The target was region 2 of an RNA polymerase sigma-70 protein from Planococcus. Its binding site lay on helices that presented aromatic and aliphatic side chains among charged ones.

Target sequence: MTTDGQLLERLKFRDRTALESIYDEYYLLLWKACYRKFNDQAECERVLTEVFRQLWECPQQFSGDRRLVFYLIECTNNTMARLKRETQCQ

Starting nanobody (VHH) sequence: QWQLVESGGGLVQAGGSLRLSCTASGFTFSPARMGWYRQTAGNEREWVAFITRLGKTLYADSVKGRFTISRDNAKNTVYLQMNSLKPEDTAVYYCAAKRLLPPGRSWGQGTPVTVSS

Modelled complex:
Amino acid sequence: MTTDGQLLERLKFRDRTALESIYDEYYLLLWKACYRKFNDQAECERVLTEVFRQLWECPQQFSGDRRLVFYLIECTNNTMARLKRETQCQ
Amino acid sequence: QWQLVESGGGLVQAGGSLRLSCTASGFTFSPARMGWYRQTAGNEREWVAFITRLGKTLYADSVKGRFTISRDNAKNTVYLQMNSLKPEDTAVYYCAAKRLLPPGRSWGQGTPVTVSS
């Protein structure tokens, strides 16, 4: 059974299947949380696309003393706030 | 890239059932997420149901308990079983497939569903 720590290590070595495994485990949880806040599926898609882009580009930012799910939620919340600000400036 | 072909739409009376199919081609590995959206005239497409590569599902509140999404990875096909259909389910139903690297979505052509009273 693959742990979150093992998946993050594989991401650091550019293992695409590790990204897909994290997506399989967490995407729908993150979608539900985002949709509850935004109630807008297009914005939630933008937010979560960006979250998984950041996870792929900078997996070390999702490592630390906390569980992976904490960093995913934190990134989701921060991305929601940032993209909401950008949309209002349109 | 990915090509998606929906089928199974049509005319049905309220309370009836339909099963939609969507077959994906033109890729070397399974999409990370497949799903169904629907669109009525003058409105944006709205999500209906998602399914991940390993079978986790999520439904919009308006269809929960009535619709079931499933996928057959060997056939690269996703299904939407629609039961207890209501006139407000009338829409063009679209299949979508999500790629993670690079990020993107592919859409099918749509299959019309009409639910008569």

Residues are numbered sequentially along each chain, without an antibody numbering scheme. In the starting design, CDR1 lay against target Arg16, Tyr23 and Tyr27. CDR2 covered target Leu28 and Trp31 and the acidic pair Asp24 and Glu25, while CDR3 reached target Leu19, Thr49 and Trp56. All structures and binding outcomes described here were computed predictions, not measurements.

## Candidate 1: Arg33Leu

The CDR1 change Arg33Leu was predicted to stabilize the complex. Arginine had rested against target Tyr23 and Tyr27, with a hydrogen bond to Tyr27 and a salt bridge to Glu45. Leucine kept only the packing, and binder Arg105 took up a salt bridge with target Glu45. A compact hydrophobic side chain probably suited the two rings, with the acid paired elsewhere. This design became the running best.

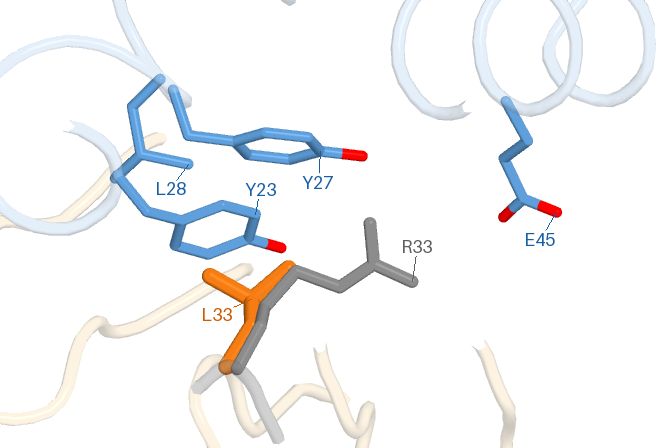
Arg33Leu, with the old side chain in gray, the new in orange, and target Tyr23, Tyr27, Leu28 and Glu45 in blue. Dashes in these pictures mark polar contacts in a single prediction; the text goes by what most predictions agree on, which may be fewer bonds.

## Candidate 2: Leu101Tyr

Leu101Tyr, in CDR3, was inferior by the score and was dropped. Leucine had touched target Arg16, Leu19 and Trp56 and made a backbone hydrogen bond to Arg16. Tyrosine retained only the packing against Arg16, which suggested that its ring fitted this hydrophobic patch poorly.

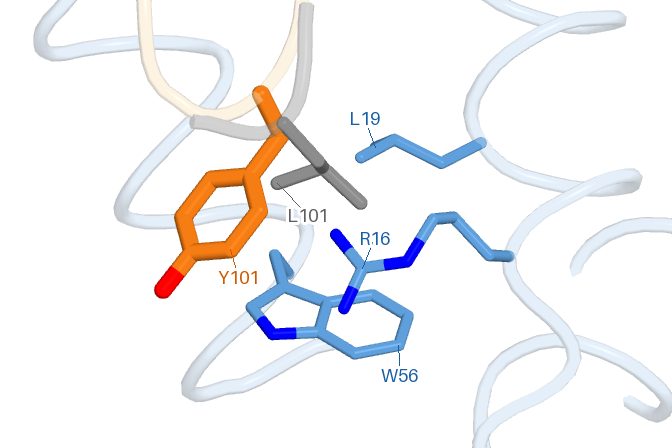
Leu101Tyr beside target Arg16, Leu19 and Trp56.

## Candidate 3: Pro102Gly

With Pro102Gly in CDR3, the design was superior by the score. Proline had made no steady target contact, and glycine only grazed target Thr49. The neighbours shifted, however: binder Leu100 traded target Phe52 for Arg16, and binder Leu101 did the reverse. Removing proline's backbone constraint may have let the loop settle more comfortably. Gly102 was carried forward with Leu33.

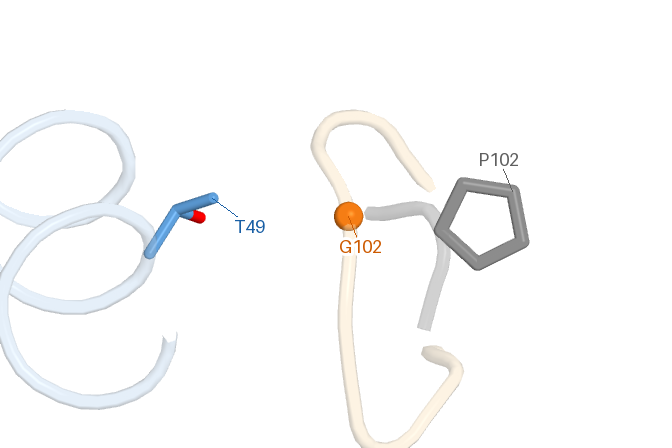
Pro102Gly near target Thr49, with the old binder laid onto the new pose.

## Candidate 4: Lys56Asn

The CDR2 change Lys56Asn left the score about level. Lysine's packing and salt bridge with target Glu25 gave way to a hydrogen bond from asparagine to the backbone of target Asp24. One polar interaction apparently made up for the other, and the running best kept lysine.

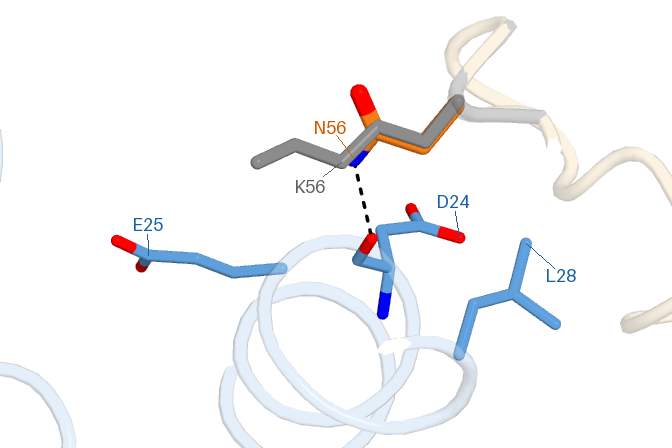
Lys56Asn with target Asp24, Glu25 and Leu28.

## Candidate 5: Leu54Gly and Leu100Ser

Together, Leu54Gly in CDR2 and Leu100Ser in CDR3 were predicted to stabilize the complex. Binder Leu54 had leaned on target Asp24, which glycine scarcely reached. Binder Leu100 had lain against target Arg16, Leu19, Glu20 and Tyr23; serine kept the Tyr23 contact and hydrogen-bonded to Arg16 and Glu20. Binder Leu101 also regained target Arg16.

Each change removed a hydrophobic group from charged surroundings, a plausible benefit, but neither could be credited alone. Both entered the running best.

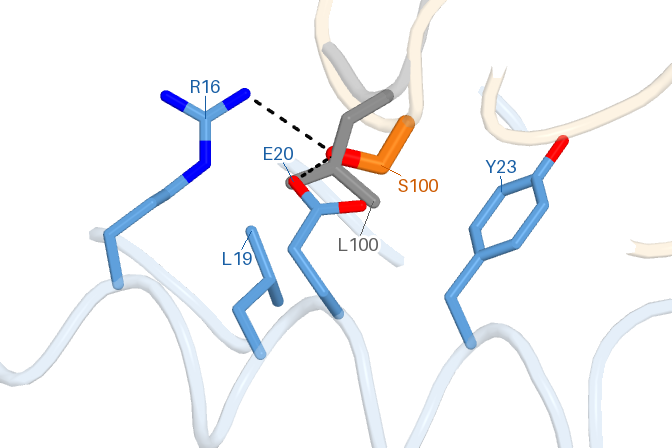
Leu100Ser among target Arg16, Leu19, Glu20 and Tyr23.

## Candidate 6: Arg53His

Arg53His, in CDR2, made little difference to predicted stability and was not kept. The salt bridge to target Glu20 disappeared, while binder Thr52 and the backbones of His53 and Gly54 gained hydrogen bonds to target Asp24. These gains may have offset the loss.

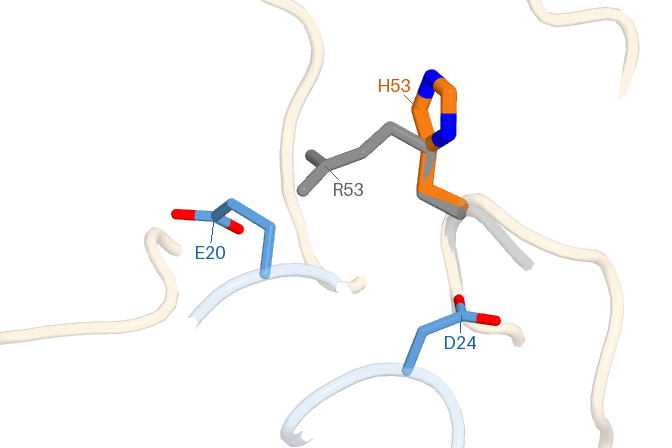
Arg53His with target Glu20 and Asp24.

## Candidate 7: Thr52Tyr

Thr52Tyr, also in CDR2, was predicted to destabilize the complex greatly. Threonine had fitted against target Asp24 and Leu28 and hydrogen-bonded to the Asp24 backbone. Tyrosine still bonded to Asp24 and additionally reached target Tyr23 and Tyr27, but binder Ala32 and Leu33 both lost contact with Tyr23. The large ring probably gained its contacts by crowding out CDR1. Threonine stayed.

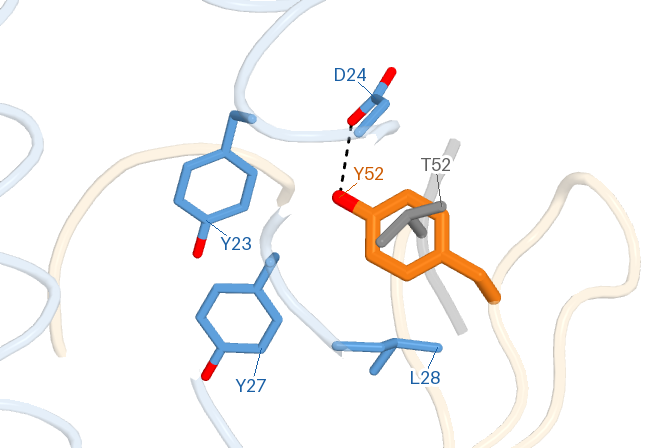
Thr52Tyr with target Tyr23, Asp24, Tyr27 and Leu28.

## Candidate 8: Arg99Tyr

The design carrying Arg99Tyr in CDR3 was far inferior by the score and was set aside. Arginine had only brushed target Tyr23, and tyrosine found no steady partner, so direct contacts did not explain the drop. Despite some gains elsewhere, binder Leu33 lost target Tyr23, and binder Ser100 lost its hydrogen bond to target Arg16. Arginine may have helped position the surrounding loops.

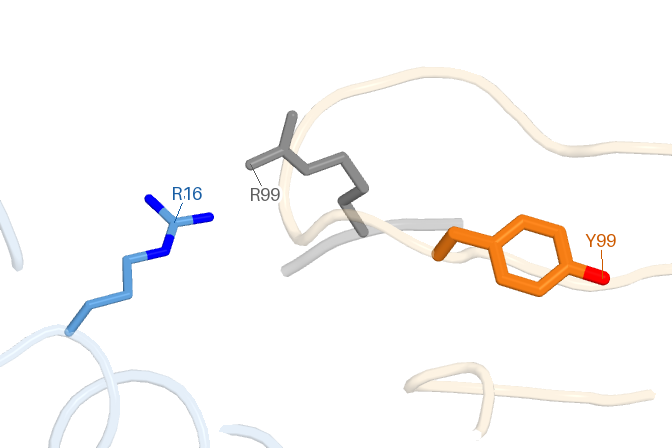
Arg99Tyr shown with target Arg16.

## Candidate 9: Leu58Phe

Leu58Phe, in CDR2, was predicted to destabilize the complex, so leucine remained. Both side chains met target Leu28, Trp31 and Lys32. With phenylalanine, however, packing was lost between binder Thr52 and target Asp24, and between binder Arg105 and target Glu45. The extra bulk may have shifted how the nanobody sat.

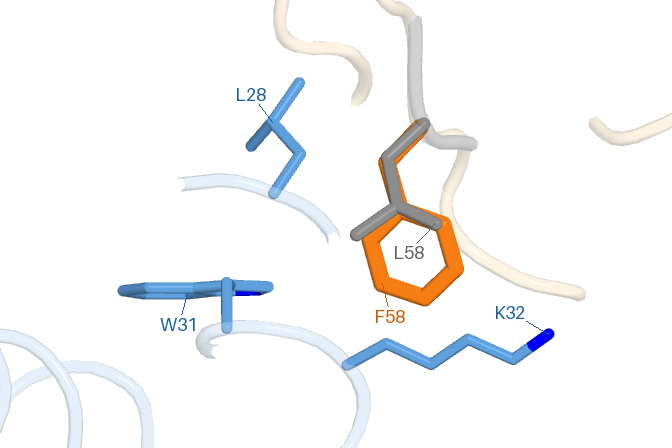
Leu58Phe against target Leu28, Trp31 and Lys32.

## Candidate 10: Leu33Tyr

By the score, Leu33Tyr in CDR1 was far inferior to the running best. There, leucine touched target Tyr23, Tyr27 and Leu28, whereas tyrosine reached only the two rings. Taken with the earlier arginine, this suggested a space suited to a medium-sized aliphatic side chain. Leucine was retained.

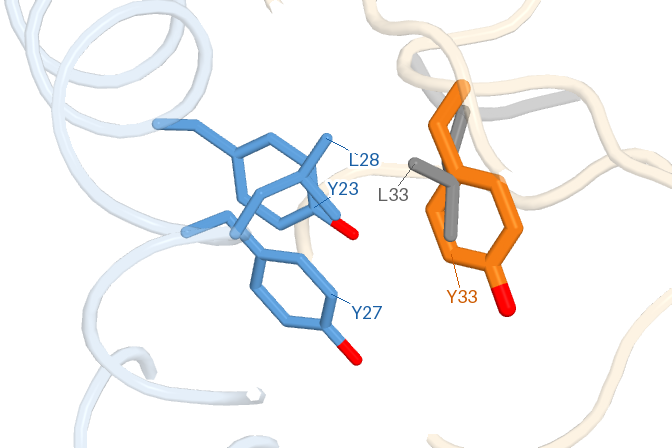
Leu33Tyr beside target Tyr23, Tyr27 and Leu28.

## Candidate 11: Phe50Met

A less stable complex was predicted for Phe50Met in CDR2, and the change was discarded. Methionine preserved the contacts with target Leu28 and Trp31, yet binder Leu33 lost target Tyr23 and binder Ser100 lost both hydrogen bonds. The rigid ring may have supported the binding geometry better than a flexible chain.

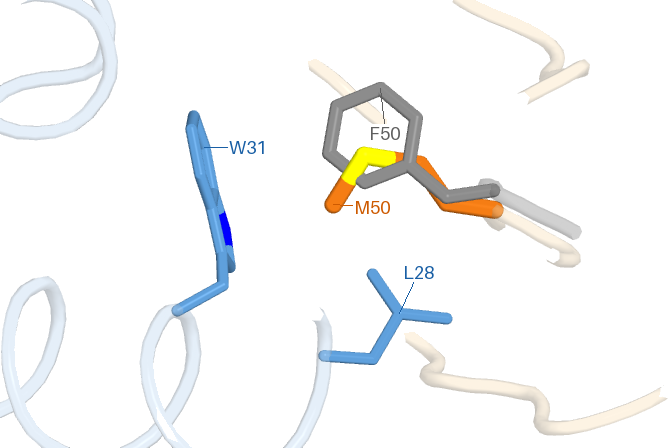
Phe50Met against target Leu28 and Trp31.

## Candidate 12: Gly54Lys

Gly54Lys, in CDR2, was inferior by the score. Where glycine had hardly touched the target, lysine lay against target Asp24 and formed a salt bridge with Glu25, so the contacts alone did not explain the result. Glycine may have allowed a favourable loop shape, and it was kept.

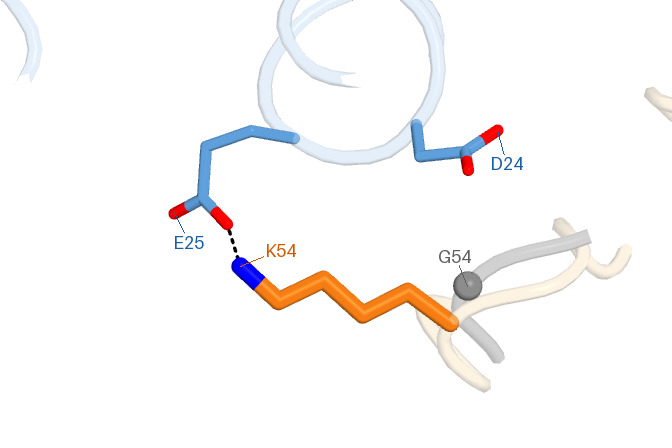
Gly54Lys near target Asp24 and Glu25.

## Candidate 13: Thr57Ser

Predicted stability was essentially unchanged by Thr57Ser in CDR2. Both residues only skimmed target Leu28, so threonine's extra methyl group seemed to matter little. The running best stayed as it was.

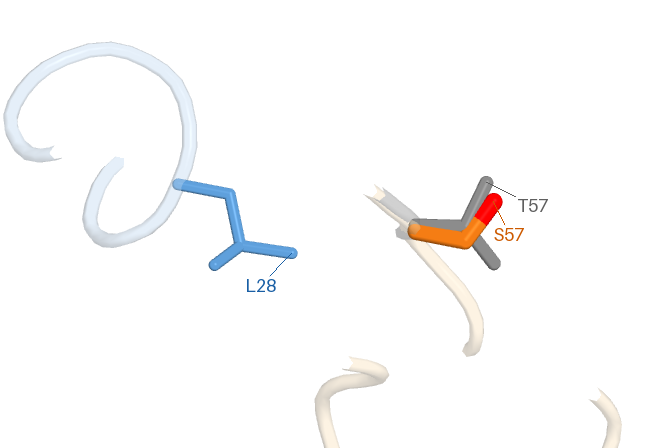
Thr57Ser near target Leu28.

## Candidate 14: Ser100Arg

The CDR3 change Ser100Arg was predicted to destabilize the complex and was not adopted. Arginine lay along target Leu19, Glu20 and Tyr23 and formed a salt bridge with Glu20. However, serine's hydrogen bonds to target Arg16 and Glu20 were gone, and binder Leu101 lost Arg16. A small hydroxyl could serve both opposite charges, whereas a long cation probably suited only the acid.

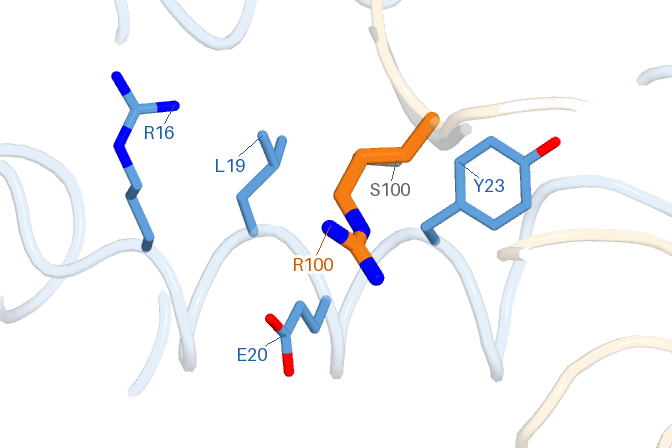
Ser100Arg among target Arg16, Leu19, Glu20 and Tyr23.

## Candidate 15: Ile51Val and Arg99Tyr

Combining Ile51Val in CDR2 with Arg99Tyr in CDR3 gave a design far inferior by the score, and neither change was kept. Binder position 51 remained marginally in touch with target Leu28, and Tyr99 again had no steady partner. Binder Leu33 lost target Tyr23, and binder Ser100 lost both hydrogen bonds. Since Arg99Tyr alone had behaved similarly, it was the likelier cause.

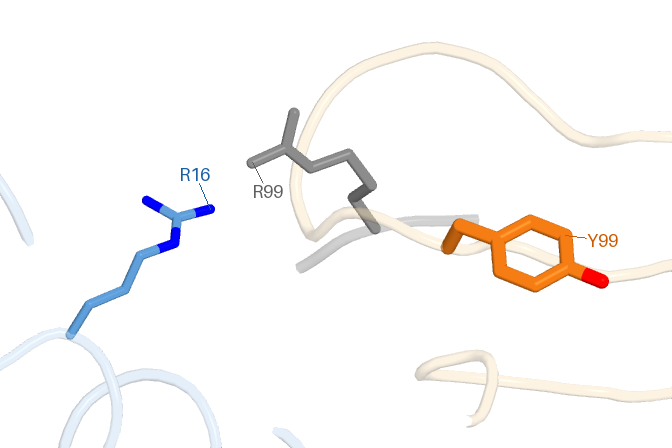
The Arg99Tyr change with target Arg16.

## Candidate 16: Arg53Tyr

Arg53Tyr, in CDR2, was about even with the running best by the score, and arginine stayed. As with histidine, the salt bridge to target Glu20 was exchanged for hydrogen bonds from the loop to target Asp24. Both replacements bonded through their backbone, which may explain the tolerance for different side chains.

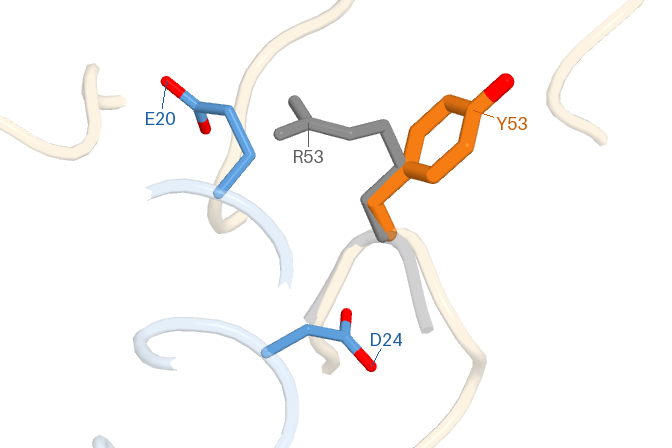
Arg53Tyr with target Glu20 and Asp24.

## Candidate 17: Leu101Asn

Leu101Asn, in CDR3, was predicted to destabilize the complex and was rejected. Leucine had nestled among target Arg16, Leu19, Phe52 and Trp56, of which asparagine kept only Leu19. A polar amide probably suited this largely hydrophobic patch poorly, and the earlier tyrosine suggested that shape mattered too.

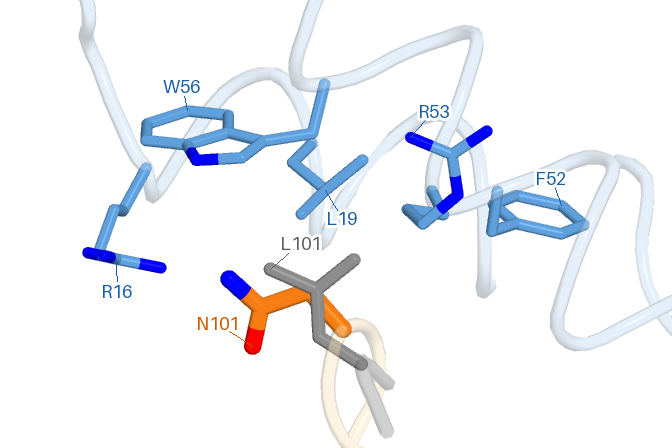
Leu101Asn with target Arg16, Leu19, Phe52, Arg53 and Trp56.

## What the predictions favored

Candidate 5 was the best design overall and was far superior to the start by the score. It carried Arg33Leu, Leu54Gly, Leu100Ser and Pro102Gly, and its interface was predicted with confidence.

Final sequence: QWQLVESGGGLVQAGGSLRLSCTASGFTFSPALMGWYRQTAGNEREWVAFITRGGKTLYADSVKGRFTISRDNAKNTVYLQMNSLKPEDTAVYYCAAKRSLGPGRSWGQGTPVTVSS

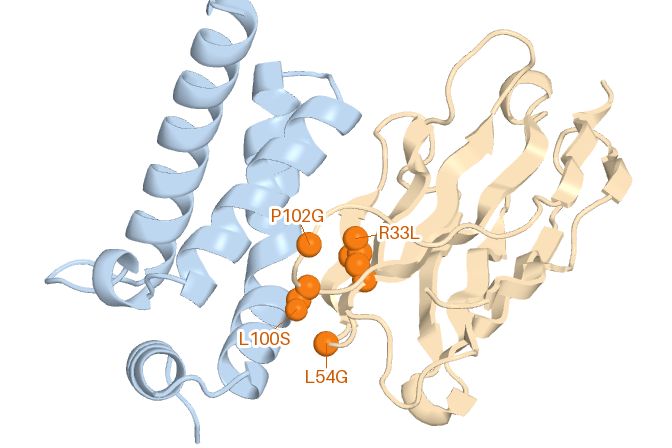
The whole final complex, with the target in pale blue, the binder in pale orange and side chains differing from the start as orange spheres.

The predictions favored closely fitted hydrophobic side chains: binder Leu33 against target Tyr23, Tyr27 and Leu28; binder Phe50 and Leu58 over target Leu28 and Trp31; and binder Leu101 against target Leu19, Phe52 and Trp56. Framework Trp47 covered target Trp31 and Tyr35, and binder Arg105 paired with target Glu45, though neither was varied.

Near the target's charges, the predictions favored small polar residues, with binder Thr52 at target Asp24 and binder Ser100 between target Arg16 and Glu20. They also favored glycine at binder positions 54 and 102 and arginine at 99, despite little direct contact. Positions 53, 56 and 57 tolerated the alternatives tried.

The binder changes to avoid, by these predictions, were tyrosine at 33, 52, 99 or 101, phenylalanine at 58, methionine at 50, asparagine at 101, and long cationic side chains at 33, 54 or 100.